User: The target is a Gfa-like protein from Myxococcota.

Target sequence: MIAGGCLCGAVRYELRGASTSVTYCHCSMCRRWHGHLGAYAAVDRADFVLTEQRCLKWYVSSPTVRRGFCAECGSSLFFDQADLPKIAFCVGTLDEPTNLQSKAHIFVASKGDYYAVADDGLLRFDDSP

Starting minibinder: QRRRDRLRAKAIAEDQFMGFFIAGIQEIDDLREAATDPESRERVDELEEQLKERQRAVHEAIR

Folding the sequences together gives this model.
């Protein structure tokens, strides 16, 4: 069981199942929402438990997706896509140790022009021109 | 002018496929760690190819 939460403590959660794989998303929506790329992992919904949700708010970012954040401190926390059995969470909001490992980059073709993606051996889901 | 409309449509499409990739990568990793026989490893390779195919489809839909 691993716990996490926002910067101020007004949103807290527990993960009661294993999630070990971190995915980095470079799409423009993630960059605007986080102020840089997003780092996510996912867990079965049955294993995801909110333990404090006093300031939890949801932004509907697309027809099937809502993104959870703390309305007090602004921390980005959750990515909830309605037609999937898992919920994603922003891995930087976890208490350490996490036991997570980086595994992949997605939407690399949409990355910002201000950075390079290191040659880190991870999977990349992008297009080549 | 249609450039902003295309960029917004691209962002929305990416948002709607993001959860599939995140969950799929976790599933592939879990299965690869557990796979001890050739059939299981072949299934994992097939799932990875399905994720790559989905990325290509997202690209084509956004064009």
């Amino acid at each position: 069981m691993i716990a996490g939460g926002c910067l101020c403590g007004a949103v807290r959660y527990e993960l009661r199942g294993a999630s070990t794989s971190v995915t980095y998303c470079h799409c423009s929506m993630c960059r605007r929402w986080h102020g840089h790329l997003g780092a996510y992992a996912a867990v079965d919904r049955a294993d995801f438990v909110l333990t404090e949700q006093r300031c939890l708010k949801w932004y509907v970012s697309s027809p099937t997706v809502r993104r959870g954040f703390c309305a007090e401190c602004g921390s980005s926390l959750f990515f909830d896509q309605a037609d999937l059995p898992k919920i994603a969470f922003c891995v930087g909001t976890l208490d350490e140790p996490t036991n997570l490992q980086s595994k992949a980059h997605i939407f690399v073709a949409s990355k910002g022009d201000y950075y390079a993606v290191a040659d880190d051996g991870l999977l990349r889901f992008d297009d080549s021109p | 002018q249609r450039r902003r409309d295309r960029l917004r449509a691209k962002a929305i499409a990416e948002d709607q496929f993001m959860g599939f990739f995140i969950a799929g990568i976790q599933e592939i990793d879990d299965l690869r760690e557990a796979a001890t026989d050739p059939e299981s490893r072949e299934r994992v390779d097939e799932l990875e190819e399905q994720l790559k195919e989905r990325q290509r489809a997202v690209h084509e839909a956004i064009r």

Expert: Everything said here about structures and binding comes from computational prediction rather than measurement.

User: I only have budget for variants that improve binding. Does a binder with glutamine in place of Glu14, lysine in place of Gly19 and tyrosine in place of His59 qualify?

Expert: It doesn't; predicted binding drops sharply. Binder Glu14 originally hydrogen-bonds to target Ser110, and Gly19's backbone to target Gln81. The variant cannot be placed reliably, so contacts cannot identify the cause.

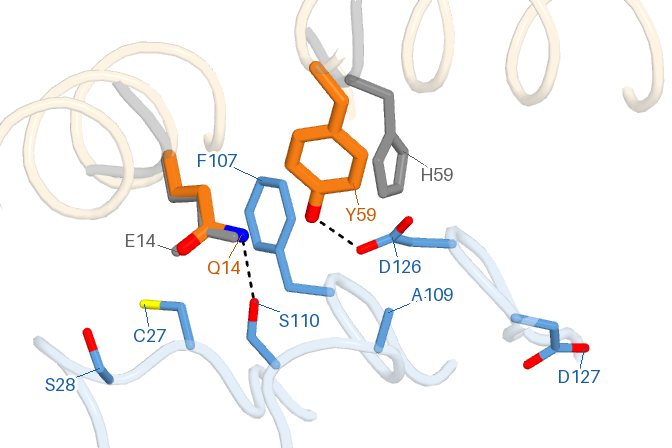
Glutamine replacing Glu14 and tyrosine replacing His59, with old side chains gray, new ones orange and target residues, including Ser110 and Asp126, blue. Only one of the repeated predictions is pictured each time, with dashes for its possible hydrogen bonds; the text follows the consensus of the predictions, so the two can differ.

User: How is the thermodynamic favourability of binding affected by asparagine in place of Ile22, serine in place of Asp30 and aspartate in place of His59?

Expert: It is predicted to fall steeply. Binder Ile22 rests against target Thr23, Tyr40 and Ala88; asparagine reaches only Thr23. Its hydrogen bond there may not repay the lost hydrophobic packing, though the other substitutions could contribute.

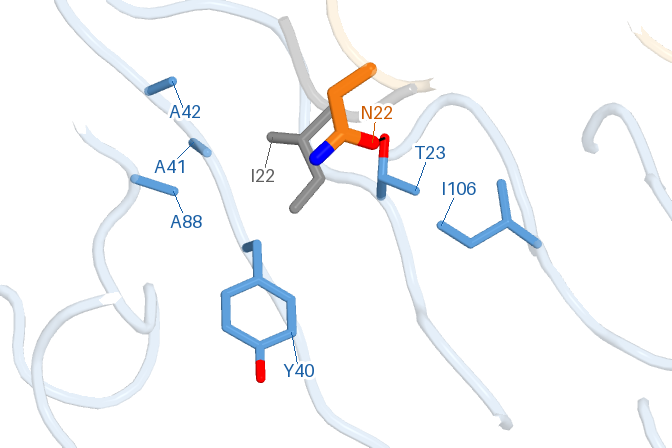
Asparagine replacing Ile22, near target Thr23, Tyr40 and Ala88.

User: Evaluate methionine in place of Gln1 and lysine in place of Glu33: better binder, worse binder, or equivalent?

Expert: Better binder, by prediction, and it becomes the parent sequence for further substitutions. Neither old residue holds a lasting contact, and the new lysine only grazes target Gln101, leaving the gain unexplained.

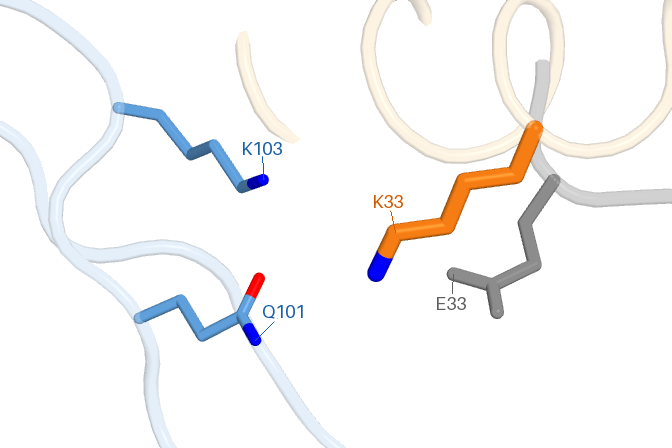
Lysine replacing Glu33, near target Gln101 and Lys103.

User: Does my budget cover lysine in place of Glu14, arginine in place of Gln16 and methionine in place of Leu51?

Expert: No; modelled binding is much weaker. Most contacts survive, but position 14 leaves target Cys27, and binder Lys10 loses its hydrogen bond to target Ser110. A new positive charge one helical turn away may displace Lys10.

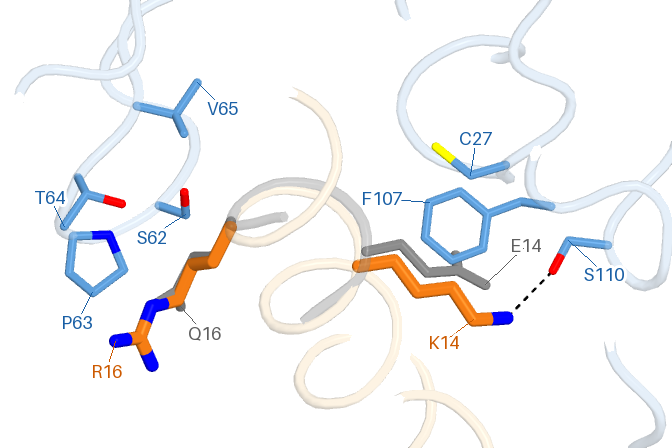
Arginine replacing Gln16 and lysine replacing Glu14, near target Ser62 and Ser110.

User: How does favourability respond to glutamate in place of Ile12, leucine in place of Gly19 and glutamine in place of Glu48?

Expert: It goes up in the prediction, making this the parent sequence. Glycine offers a backbone hydrogen bond to target Gln81, whereas leucine nestles against target Phe79, Leu84 and Lys86, plausibly burying more nonpolar surface. Credit may be shared: binder Glu12 settles against target Ser62, and binder Gln16 gains hydrogen bonds to target Thr64.

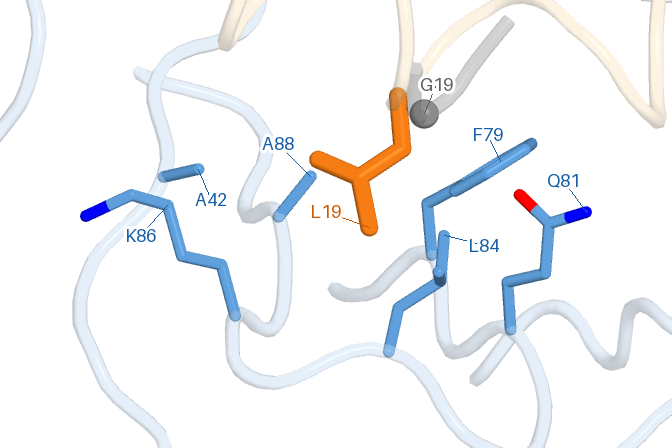
Leucine replacing Gly19, near target Phe79, Leu84 and Lys86.

User: Evaluate tyrosine in place of Glu12, methionine in place of Glu14 and glutamate in place of Gln48: better, worse, or equivalent?

Expert: A much worse predicted binder. Tyrosine adds packing, but binder positions 10 and 14 both lose their hydrogen bonds to target Ser110, which may outweigh it.

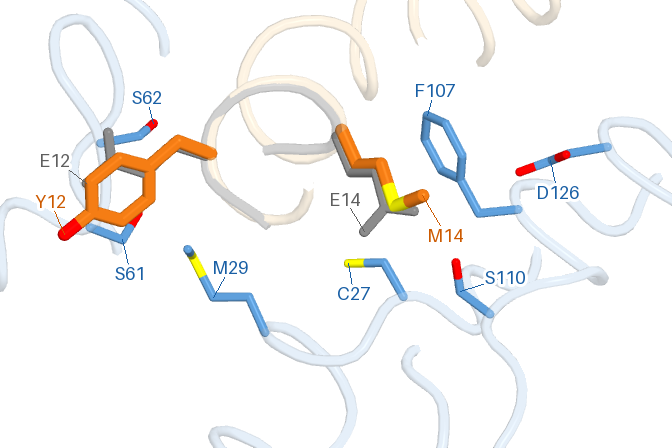
Methionine replacing Glu14 and tyrosine replacing Glu12, near target Met29 and Ser110.

User: Does glutamate in place of Asp5, with asparagine in place of Lys52, qualify for my budget?

Expert: It doesn't; predicted binding is about flat, so the parent sequence stays. Asparagine keeps lysine's contact with target Phe125 and adds a hydrogen bond to target Asp126's backbone, without evident benefit. Binder position 5 remains off the interface.

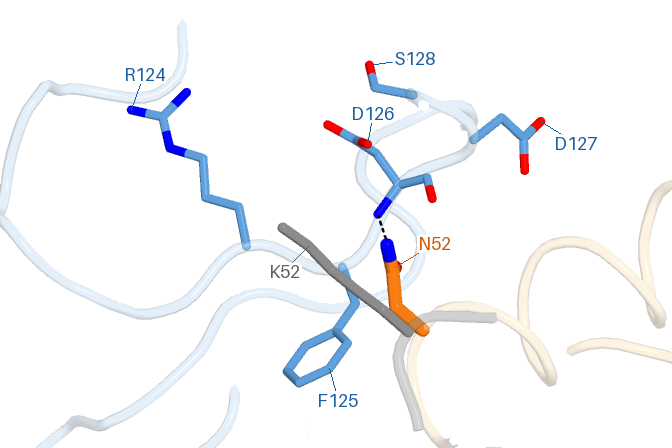
Asparagine replacing Lys52, near target Phe125 and Asp126.

User: What happens to favourability with alanine in place of Arg8, glutamate in place of Phe21 and leucine in place of His59?

Expert: It is expected to go down. Binder Phe21 lies against target Ile106 and Phe107; glutamate retains only Ile106. A charge probably suits this hydrophobic patch poorly, even with the new leucine reaching target Phe107.

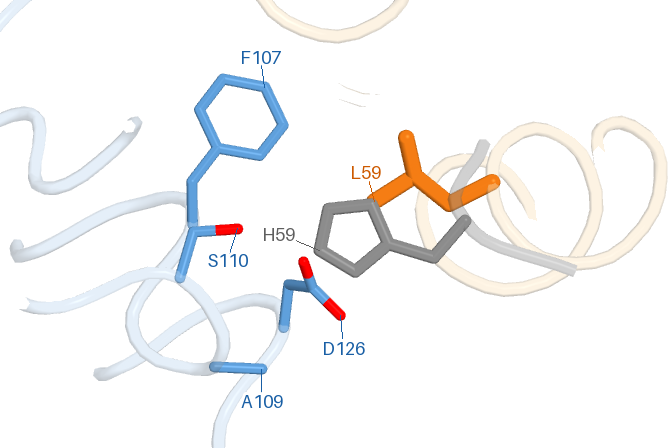
Leucine replacing His59, near target Phe107 and Asp126.

User: Better, worse, or equivalent: leucine in place of Met18, tyrosine in place of Gln26 and arginine in place of Gln55?

Expert: Far worse, as modelled. In the parent sequence, Met18 fits against target Cys25, Tyr40 and Phe79, while both glutamines hydrogen-bond to the target's backbone. No dependable arrangement emerges for the variant, so the cause remains open.

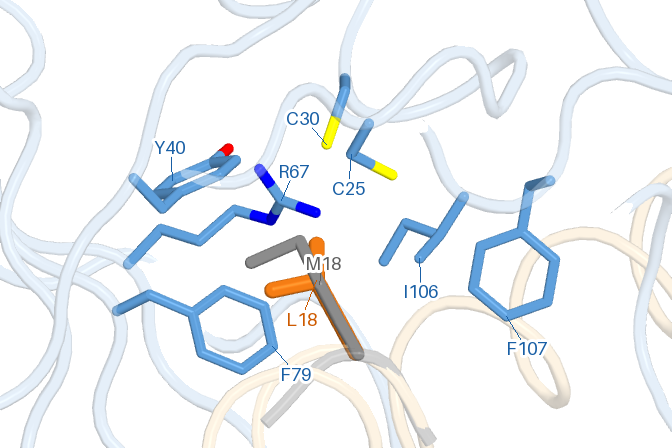
Leucine replacing Met18, near target Cys25, Tyr40 and Phe79.

User: Should I budget for glycine in place of Ala11, glutamine in place of Ile25 and histidine in place of Asp29?

Expert: No; computed binding falls a long way. Histidine forfeits the aspartate's salt bridge with target Lys103. Glutamine still meets target Ala104 and Phe125, but brings a polar group to nonpolar partners, and glycine may loosen the helix. Any of these could matter.

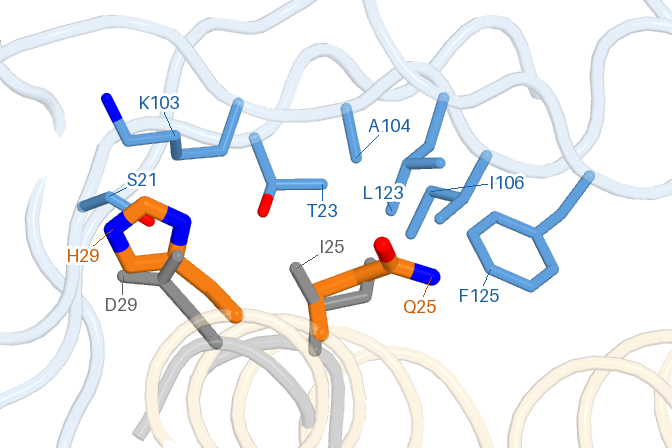
Glutamine replacing Ile25 and histidine replacing Asp29, near target Lys103 and Phe125.

User: How is favourability affected by alanine in place of Phe17, valine in place of Ala23 and leucine in place of Arg41?

Expert: It is predicted to rise, and this becomes the parent sequence. Valine reaches target Lys86, where alanine has no lasting contact. Binder position 17 only brushes target Phe107 either way, and position 41 stays off the interface. The added packing may help, but its effect isn't isolated.

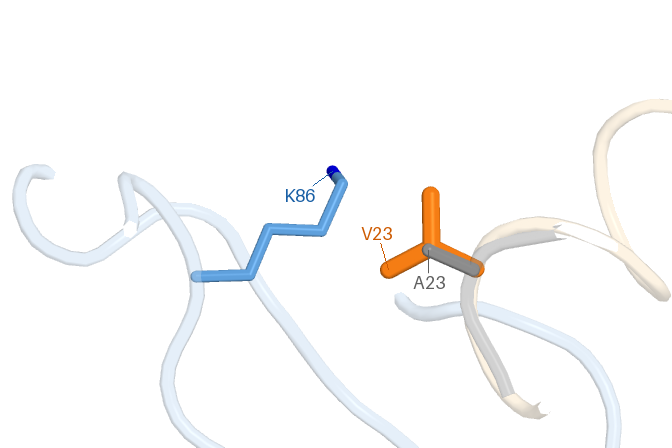
Valine replacing Ala23, near target Lys86.

User: Evaluate glutamate in place of Gln48, asparagine in place of Lys52 and arginine in place of His59.

Expert: A far worse binder, by prediction. Arginine forms a salt bridge with target Asp126 but gives up histidine's packing against target Phe107. Binder positions 48 and 52 also nearly let go of target Leu123 and Phe125, suggesting that covering this hydrophobic surface matters more.

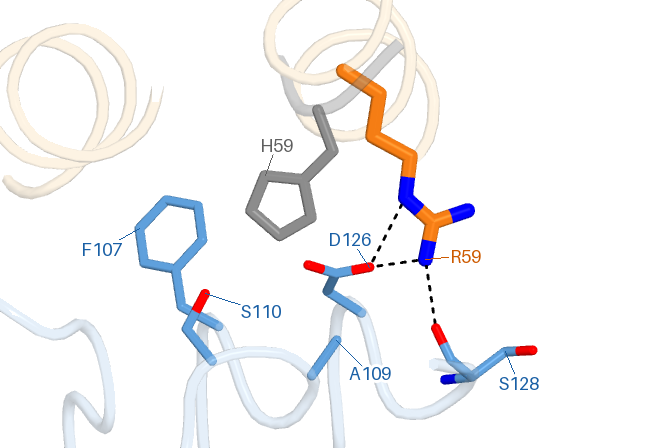
Arginine replacing His59, near target Phe107 and Asp126.

User: Is a variant with valine in place of both Met18 and Ile22, and aspartate in place of Gln26, worth funding?

Expert: It isn't; expected binding is far weaker. Binder position 18 loses target Cys25, and position 22 loses target Thr20 and Tyr40, while aspartate preserves glutamine's contacts. The valines are probably too short to fill the space.

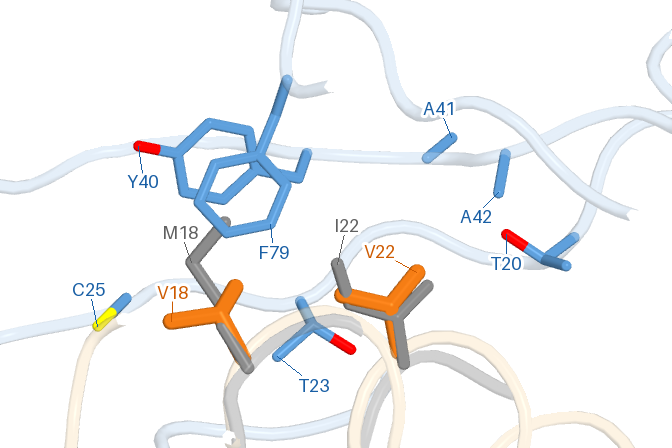
Valines replacing Ile22 and Met18, near target Cys25 and Tyr40.

User: How does favourability change with valine in place of Ile25 and glutamate in place of Gln48?

Expert: It drops greatly in the model. The shorter valine keeps target Ala104 but loses target Phe125, a plausible cost. Glutamate still touches target Leu123, though its charge could also contribute.

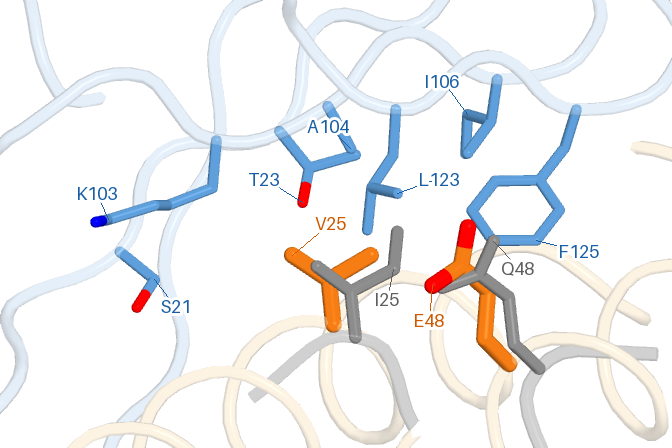
Valine replacing Ile25 and glutamate replacing Gln48, near target Leu123 and Phe125.

User: Evaluate phenylalanine in place of both Asp15 and Gln16, with methionine in place of Ile25.

Expert: A much worse predicted binder, with no trustworthy bound structure. Binder Asp15 normally forms a salt bridge with target Arg67 and hydrogen-bonds to target Ser61 and Ser62, while binder Gln16 bonds to target Thr64. Phenylalanine side chains cannot make these bonds, which may explain the loss.

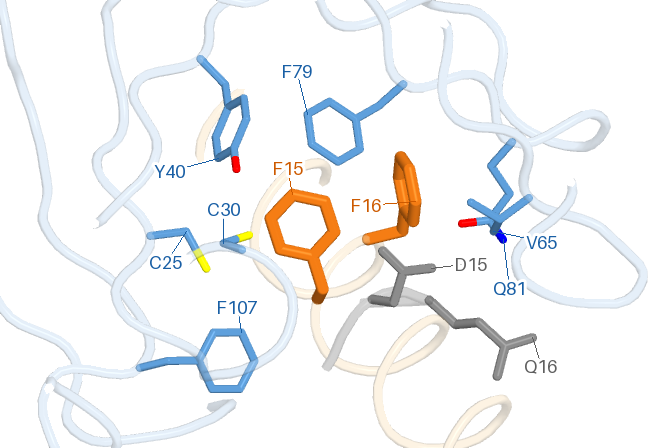
Phenylalanines replacing Asp15 and Gln16, near target Val65, Phe79 and Gln81.

User: Do methionine in place of Ile22, histidine in place of Gln26 and methionine in place of Leu51 qualify for funding?

Expert: They don't; predicted binding declines steeply. Binder position 22 stays well packed, but histidine loses glutamine's hydrogen bonds to target Ser21, and binder positions 51 and 52 leave target Phe125. Either loss could be responsible.

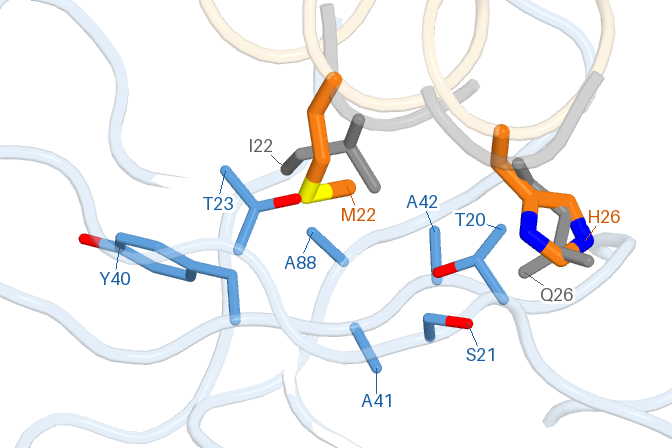
Methionine replacing Ile22 and histidine replacing Gln26, near target Ser21 and Tyr40.

User: Which design is best overall, and what does this target want?

Expert: The best carries Met1, Glu12, Ala17, Leu19, Val23, Lys33, Leu41 and Gln48. It has a confidently modelled interface and is predicted to bind far better than the start.

Final sequence: MRRRDRLRAKAEAEDQAMLFFIVGIQEIDDLRKAATDPESLERVDELQEQLKERQRAVHEAIR

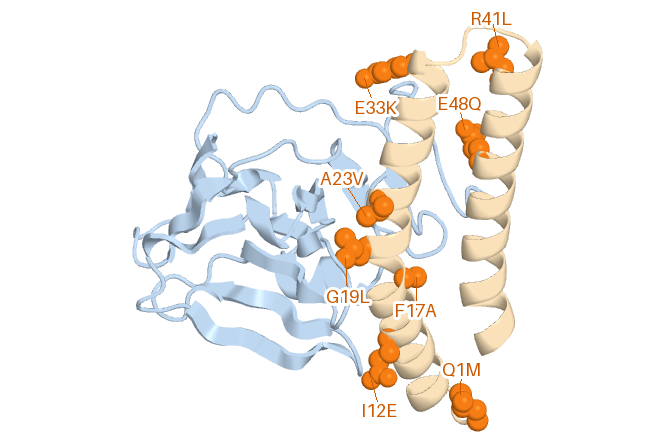
The final complex, with the target pale blue, the binder pale orange and side chains that differ from the start as orange spheres.

The predictions favour a hydrophobic face on the binder's first helix: Met18 and Ile22 against target Tyr40, Phe21 against target Ile106 and Phe107, and Ile25 against target Phe125. Binder Leu19 and Val23 extend that face toward target Leu84 and Lys86, while the second helix covers target Leu123 and Phe125 using positions 48, 51 and 52.

Around this core, they favour acidic binder residues at 15 and 29 for target Arg67 and Lys103, binder Lys10 and Glu14 for target Ser110, and hydrogen-bonding glutamines at binder positions 16, 26 and 55.

Because the substitutions come in groups, individual preferences are inferences. The predictions argue against shortening the core side chains, making them polar, or trading the surrounding hydrogen bonds and salt bridges for bulk.